The starting design is an antibody Fv modelled against a DUF4286 family protein from unclassified Betaproteobacteria. Its heavy-chain loops reach across helix, loop and strand on the target, with the light chain alongside. Every structure and effect described here is predicted, and none comes from a measurement.

Target sequence: MKTRTLLLLRFNIVAEKEDELNKWYDEVHLPSVVACPGFLSGRRFRANTLPTKAKGINVGKVAKYMTLYELESPAAYETKEFQQARGFREFVPFLSDVTLEMYEEIKCIEKEE

Starting design: VH: EVKLVESEGGLVQPGSSMKFSCTASGFTFSLARMAWVRQVPGKGLEWVANIGGLGTSTDYLDSLKSRFIISRDNAKNILYLQMSSLKSEDTATYYCARDYLGPWLYYWGQGTTLTVSS VL: DIVMTQSQKFMSTSVGDRVSVTCKASQNVKDKLAWYQQKPGQSPKALIYSAKFRASGVPDRFTGSGSGTDFTLTINNVQSEDLAYFCQQSNSGPYTFGGGTKLEIK

Predicted starting complex, target first:
């Protein structure tokens, strides 16, 4: 059984392009990327406000949007199909605080039924 | 801010070898697709090679693949171009470049000049 | 290899003019076409990507159009700093460039 590889994308988007980007991302981009070889799933998230300010915890800057892709392995990132599917069309100049990170699973515990 | 800084260029004789490096900062280097592009003085741009962010995928201009090797050191944030059996037609300014959220070259270094002359 | 042809290597123009720089691909490259600007003594700068979208900080006097094999960069209100323009396809490797079009400003 192979461990999971995660690809995380975070960004902010200017308000005037936000609705247009979300529609395109949900309806076109996310399905196209997930269809690439070695991609298992893709999920989009909107930042949530913490219920209360946590004392003694360094709360870093939070991008409003995050996408989480599950990959079979890091090799999925370098396929020709993904290289052709990636890209943010006309939205690139309107993005800020963009980060892209990859993580390898080191431990998984699942609740048994 | 994104920065790409190529190593110093040089004058070499035909048949020599040369290695350029490009030091990157201001972004997550290990996921960035990188490229080398060259330009003969007063002429156009020629794509030389690409390397994927993990270093496992490379692509070369066919005429150069037997003599040029693109590589990267993700621990040091350095892109390399190893050039061997150099010819006078390899004389050019070499640019380190990076894509950004798509398959085109968005950020470029300042360039470094190789002169191959006897 | 996909050959990218910029048939006009030099174009004479004046400040304030409108010019069109053309680029023809030997094969269908869809919308995978970029335009770069290069000023004297500087590295190339991304101008247009995906045939029609402006890169960050690029003024709207630059407009890209076309798809498939025929592409145009339109430059309105030509400035004295405008110099050389290159197209590049990214549809399939090798990712070839056009030969370039240099504006000669009067």
């Amino acid at each position: 059984m192979k461990t999971r590889t995660l690809l995380l994308l975070r960004f902010n988007i200017v308000a005037e392009k936000e609705d247009e980007l979300n529609k395109w991302y949900d309806e076109v981009h996310l399905p196209s990327v997930v269809a690439c070889p070695g991609f298992l799933s893709g999920r989009r998230f909107r930042a949530n406000t913490l219920p209360t300010k946590a004392k003694g915890i360094n709360v870093g800057k939070v991008a409003k949007y995050m996408t989480l892709y599950e990959l079979e392995s890091p090799a999925a990132y370098e396929t020709k199909e993904f290289q052709q599917a990636r890209g943010f069309r006309e939205f690139v100049p309107f993005l800020s605080d963009v980060t892209l990170e990859m993580y390898e699973e080191i431990k998984c515990i699942e609740k048994e039924e | 801010e994104v920065k790409l800084v190529e190593s110093e260029g040089g004058l070499v004789q035909p048949g020599s070898s040369m290695k350029f490096s490009c030091t990157a900062s201001g972004f997550t280097f290990s996921l960035a697709r990188m490229a080398w592009v060259r330009q003969v003085p007063g002429k156009g741009l020629e794509w030389v090679a690409n390397i994927g962010g993990l270093g496992t995928s490379t692509d070369y201009l066919d005429s150069l693949k037997s003599r040029f090797i693109i590589s990267r050191d993700n621990a040091k944030n350095i892109l390399y171009l190893q050039m061997s059996s150099l010819k006078s037609e390899d004389t050019a300014t070499y640019y380190c470049a990076r894509d950004y959220l798509g398959p085109w070259l968005y950020y470029w270094g300042q360039g470094t000049t190789l002169t191959v002359s006897s | 290899d996909i050959v990218m042809t910029q048939s006009q290597k030099f174009m004479s123009t004046s400040v304030g003019d409108r010019v069109s720089v053309t680029c023809k691909a030997s094969q269908n490259v869809k919308d995978k076409l970029a335009w770069y600007q290069q000023k004297p003594g500087q590295s190339p700068k991304a101008l247009i990507y995906s045939a029609k979208f402006r890169a960050s900080g690029v003024p709207d006097r630059f407009t890209g159009s076309g798809s498939g094999t025929d592409f145009t960069l339109t430059i309105n209100n030509v400035q004295s700093e405008d110099l050389a323009y290159f197209c590049q396809q990214s549809n399939s490797g090798p990712y070839t460039f056009g030969g370039g079009t240099k504006l000669e400003i009067k």

Binder residues carry H: or L: for the heavy or light chain, and target residues have no prefix. Numbering is sequential along each chain and follows no antibody scheme.

At the start, CDR-H1 lies against Y77 and the strand from L100 to M102, while CDR-H2 gathers around E78. In CDR-H3, H:L101 pairs its backbone with F88 and rests against V92 and V98. The light chain covers R89, E90, V92 and P93, and also reaches Q84.

Round 1 tries H:L31->F in CDR-H1, where the leucine touches Y77, L100, E101 and M102 and hydrogen-bonds to Y77 through its backbone. The bottom line is far poorer predicted binding, so the starting design stays. The variant cannot be placed on the target with confidence, which leaves no contacts to read. A rigid ring may simply not fit between helix and strand.

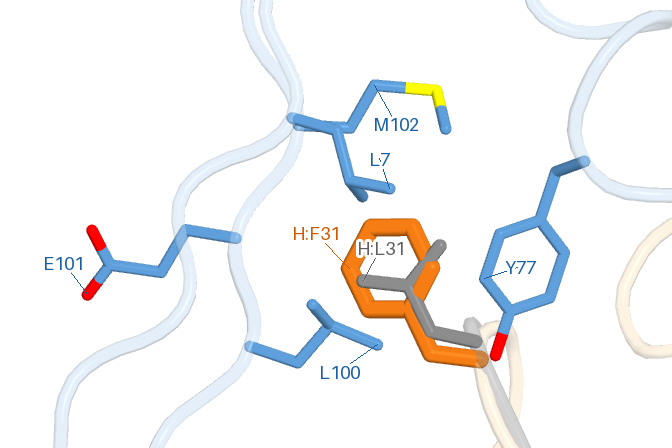
H:L31->F beside L7, Y77, L100, E101 and M102, with the old side chain gray, the new one orange and target residues blue. The close-ups each come from a single predicted structure, whose polar contacts are dashed; some don't hold up in repeat predictions, and the text doesn't count them.

Round 2 pairs H:G53->I in CDR-H2 with L:V29->I in CDR-L1. The glycine makes a backbone hydrogen bond to E78, and the valine has no consistent contact. The outcome for modelled engagement is an improvement, and both mutations carry forward. H:I53 keeps the backbone bond and lies against Y77 and E78, while H:R33 gains a salt bridge to E78. In exchange, H:L54 lets go of E78 and H:L31 stops packing against Y77. Added hydrophobic contact with the helix is a plausible reason, since L:I29 stays out of the interface, but neither mutation is tested alone.

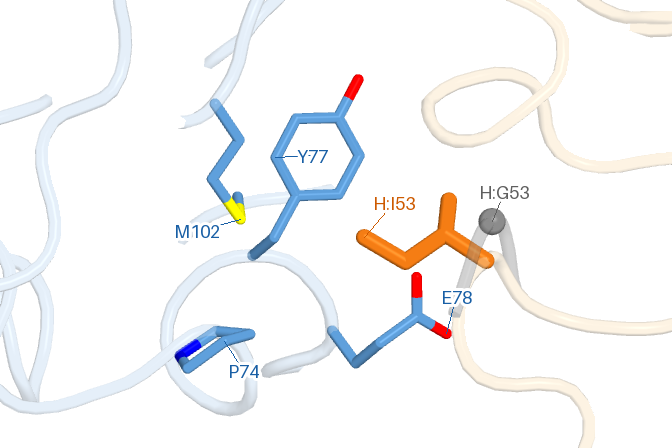
H:G53->I with P74, Y77, E78 and M102.

Round 3 combines H:L54->Y in CDR-H2 with the framework mutation L:Y49->I. The leucine only grazes P74 and A75, whereas the tyrosine hydrogen-bonds to the R89 backbone and covers R89, V92 and P93. Following these mutations, the complex is predicted to be less stable, and both are dropped. H:Y54 meets P74, but L:I49 retains only V92. Elsewhere, H:W104 reaches G87, and H:R33 bonds to Q83 while nearing the similarly charged R86. Losing the light-chain tyrosine's hydroxyl and broad ring may outweigh the gains.

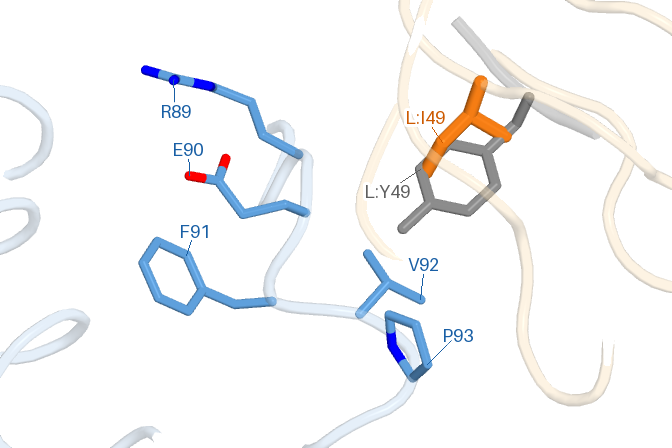
L:Y49->I with the target stretch from R89 to P93.

Round 4 is H:D99->M, at a CDR-H3 aspartate that forms a salt bridge with R86. The upshot is much poorer computed binding, so the aspartate stays. No reliable binding arrangement emerges for the variant. Methionine cannot offset an arginine's charge, which suggests that the salt bridge helps anchor this loop.

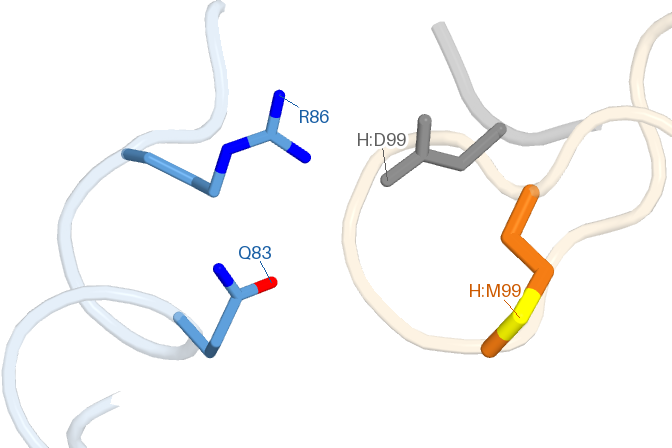
H:D99->M near Q83 and R86, with the variant laid onto the earlier design's pose.

Round 5 makes H:Y100->W and H:G102->P together in CDR-H3. The tyrosine rests on V92, and the glycine brushes R86 and G87. The result for predicted engagement is a large loss, and neither is kept. The tryptophan contacts V98 instead, and the proline meets R86. Meanwhile, H:L101 loses its backbone pairing with F88 and H:Y106 leaves V92. A larger ring and a constrained backbone on either side of H:L101 could distort the loop, though their shares cannot be separated.

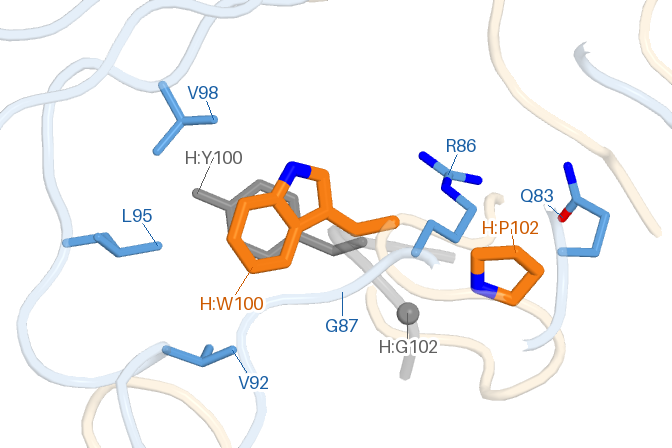
H:Y100->W and H:G102->P among Q83, R86, G87, V92, L95 and V98.

Round 6 changes that same V92-contacting tyrosine on its own, with H:Y100->N. After this mutation, the modelled complex is far less stable than with the best design so far. Asparagine hardly reaches V92, H:L101 loses both its backbone bond and its packing with F88, and H:Y106 again comes off V92. A new hydrogen bond from H:R33 to Q83 does not make up for it. The tyrosine, which stays, seems to have the shape needed to cover V92 and support its neighbours.

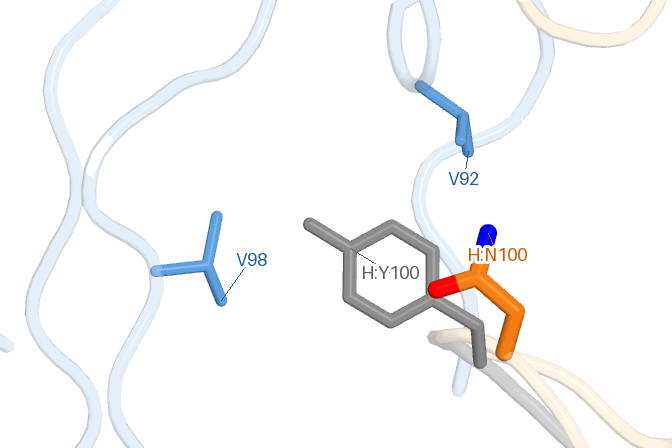
H:Y100->N with V92 and V98.

Round 7 tests L:K32->F, at a CDR-L1 lysine with no lasting target contact. The bottom line is improved predicted binding, making this the best design so far. The ring settles against Q84, and both L:K30 and L:N91 gain hydrogen bonds to that glutamine. An aromatic face can lie against a flat side-chain amide, so it may hold Q84 where those polar partners can reach it.

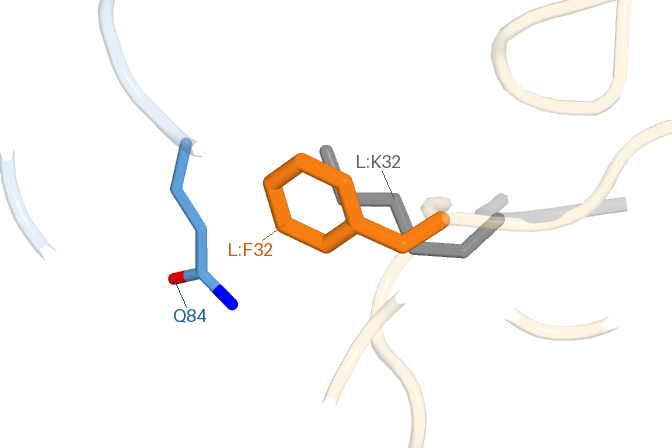
L:K32->F beside Q84.

Round 8 brings H:R33->T in CDR-H1 and L:F53->E in CDR-L2. The arginine forms a salt bridge with E78 and leans on Q83, while the phenylalanine lies across R89 and E90. The outcome for computed engagement is a large loss, and both are discarded. Threonine gives up the bridge and scarcely reaches Q83, although H:L54 regains its backbone bond to E78. The glutamate still contacts R89 and E90, but puts a negative charge close to that of E90. Either electrostatic change could account for the loss.

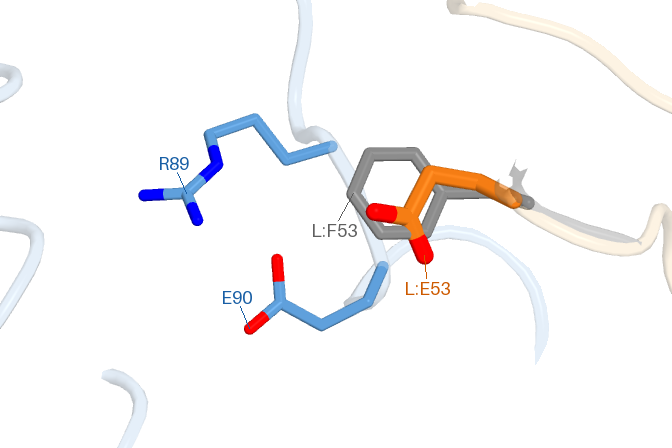
L:F53->E with R89 and E90.

Round 9 joins H:G52->E in CDR-H2 with H:Y100->W. The glycine lightly touches E78, and the tyrosine sits on V92. With these mutations, the complex is expected to be less stable, so neither carries forward. H:E52 presses against E78, and the tryptophan again trades V92 for V98. H:L54 picks up E78 and H:R33 bonds to Q83, but the H:R33 salt bridge disappears, as does the backbone bond from H:G102 to R86. An acid next to E78 may disturb its charge pairing, and the tryptophan may add a cost of its own.

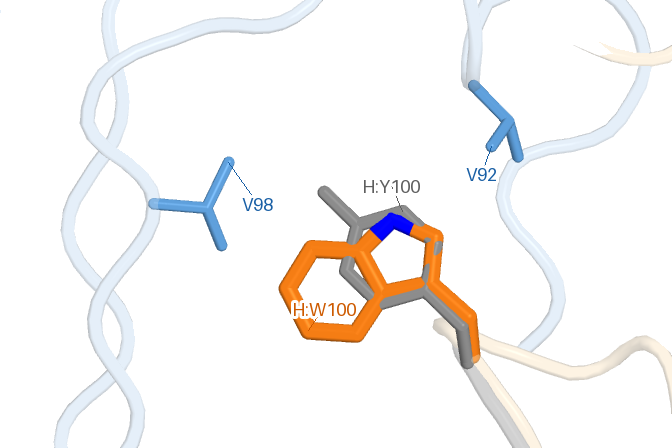
H:Y100->W with V92 and V98.

Round 10 tries L:F32->T and L:F53->Q, replacing the ring on Q84 and the ring on R89 and E90. The net result is far poorer predicted binding, and both rings stay. Threonine makes no lasting contact, and Q84 loses hydrogen bonds from L:K30 and the L:N91 backbone. The glutamine still lies against R89 and E90, but H:Y106 leaves V92 and H:R33 approaches the positive R86. The unravelling around Q84 is a likely contributor, though the glutamine may matter too.

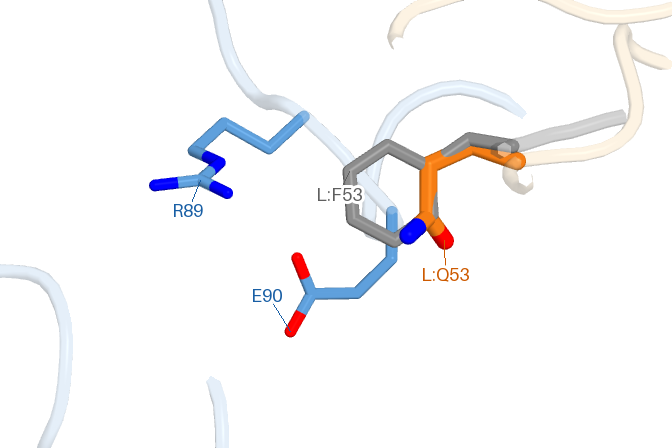
L:F53->Q with R89 and E90.

Round 11 is H:G102->Q, at the CDR-H3 glycine whose backbone now hydrogen-bonds to R86. The effect on modelled engagement is a loss, so glycine remains. The glutamine touches G87 and bonds to the backbones of F88 and R89, and H:L101 gains contact with V98. However, the R86 bond goes, and both H:Y100 and H:Y106 lose V92. As may also be true of proline, a side chain here seems to win local contacts at the expense of the whole loop's fit.

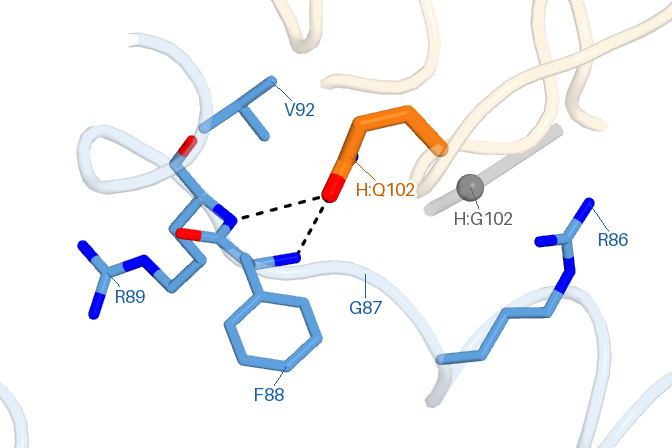
H:G102->Q among R86, G87, F88, R89 and V92.

Round 12 returns to the ring against Q84 with L:F32->L. Following this mutation, the predicted complex is less stable, and phenylalanine is retained. Leucine still touches Q84, but the L:N91 side chain loses its hydrogen bond there. Taken with lysine and threonine, this suggests that a broad, flat face positions Q84 better than hydrophobicity alone can.

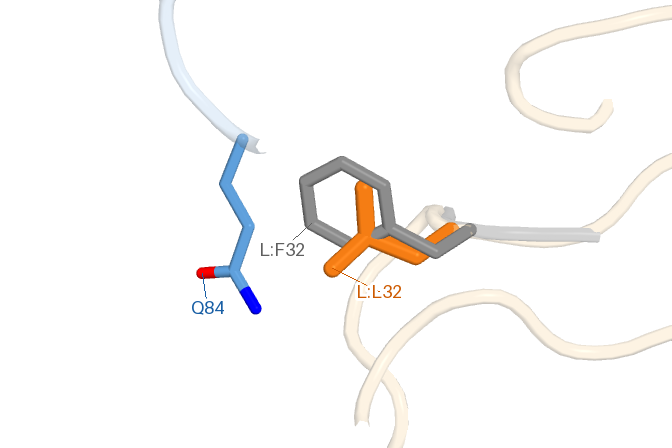
L:F32->L beside Q84.

Round 13 makes H:F29->K in CDR-H1, where the phenylalanine has no regular contact with the target. The bottom line is improved computed binding, and this becomes the best design so far. The lysine lies along T99 and E101 and pairs its backbone with L100. H:S30 now touches T99 and bonds to the L100 backbone, and H:L31 also pairs backbones with L100. In return, H:T28 loses its bond to L100, and H:L31 gives up its Y77 bond and its packing on L100. The loop appears to resettle along the strand edge. The nearby negative E101 may suit lysine, but no salt bridge is seen.

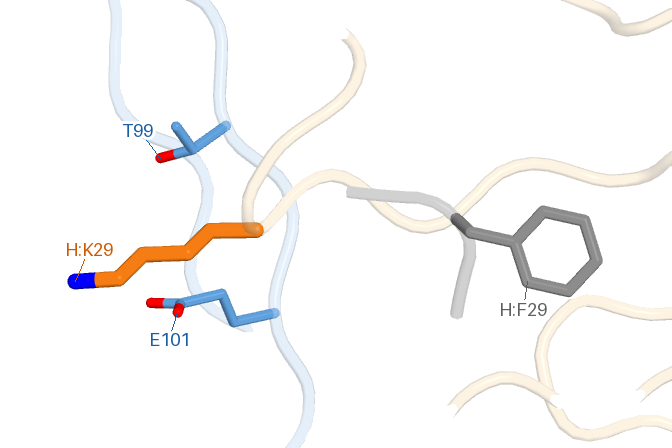
H:F29->K with T99 and E101, with the old binder laid onto the new pose.

Round 14 combines L:R54->N in CDR-L2 with L:N91->G in CDR-L3. The arginine just skims P93, while the asparagine bonds to Q84 through both backbone and side chain. The outcome for predicted engagement is essentially no change, and the pair is not adopted. L:N54 remains marginal, and L:G91 keeps the backbone bond. L:S92 loses a hydrogen bond to K80 while L:Y49 gains one to the V92 backbone, so the gains and losses may cancel.

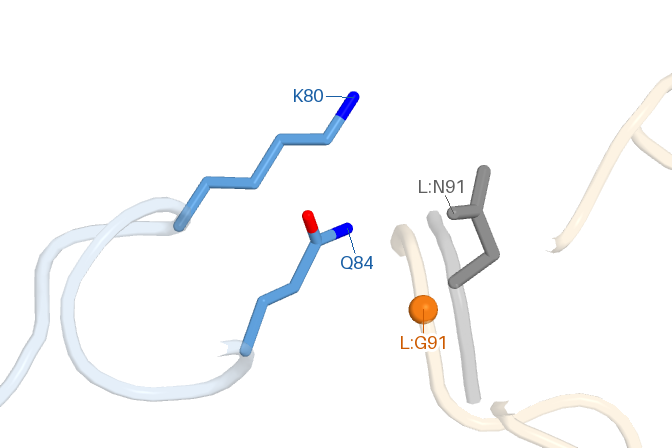
L:N91->G with K80 and Q84.

Round 15 tries L:R54->K, at the same arginine on the fringe of P93. After this mutation, the modelled complex is about equally stable, so arginine stays. Lysine also only skims P93, which fits a position that contributes little to the interface.

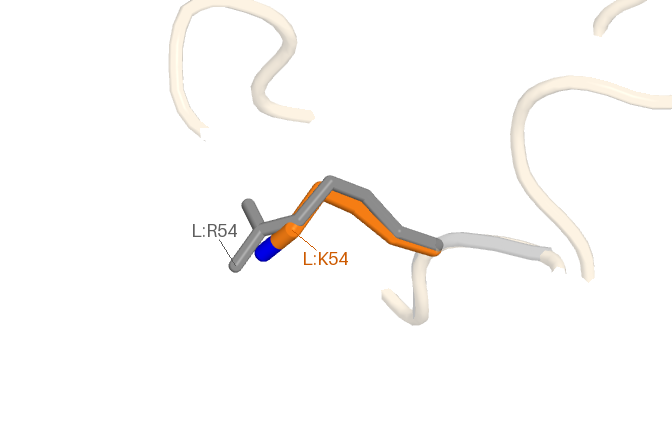
L:R54->K, with no target residue close enough to draw.

The best design overall comes from round 13 and carries H:F29->K, H:G53->I, L:V29->I and L:K32->F. It is predicted to bind far better than the start, and its interface is modelled with confidence.

Final design: VH: EVKLVESEGGLVQPGSSMKFSCTASGFTKSLARMAWVRQVPGKGLEWVANIGILGTSTDYLDSLKSRFIISRDNAKNILYLQMSSLKSEDTATYYCARDYLGPWLYYWGQGTTLTVSS VL: DIVMTQSQKFMSTSVGDRVSVTCKASQNIKDFLAWYQQKPGQSPKALIYSAKFRASGVPDRFTGSGSGTDFTLTINNVQSEDLAYFCQQSNSGPYTFGGGTKLEIK

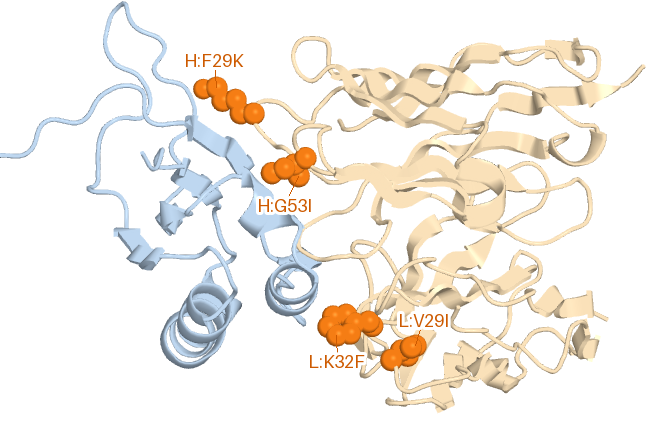
The whole final complex, with the target pale blue, the binder pale orange and side chains that differ from the start as orange spheres.

For this target, the predictions favor a CDR-H3 that fits closely from R86 to V98. That means an acid at H:99 for R86, tyrosine at H:100 over V92, leucine at H:101 with its backbone paired to F88, and glycine at H:102. They also favor an aromatic face at L:32 against Q84, with hydrogen-bonding partners nearby, and lysine at H:29 with the CDR-H1 backbone running along L100.

The support is less direct, because the mutations come in pairs, for isoleucine at H:53 on Y77 and M102, arginine at H:33 for E78, tyrosine at L:49 for the R89 backbone, and phenylalanine at L:53 over R89 and E90. L:54 looks tolerant of other polar residues. The predictions argue against phenylalanine at H:31 and, more tentatively, against acids beside E78 or E90. Above all, they disfavor CDR-H3 mutations that give up the hold on R86, F88 or V92, even when the new side chain makes contacts of its own.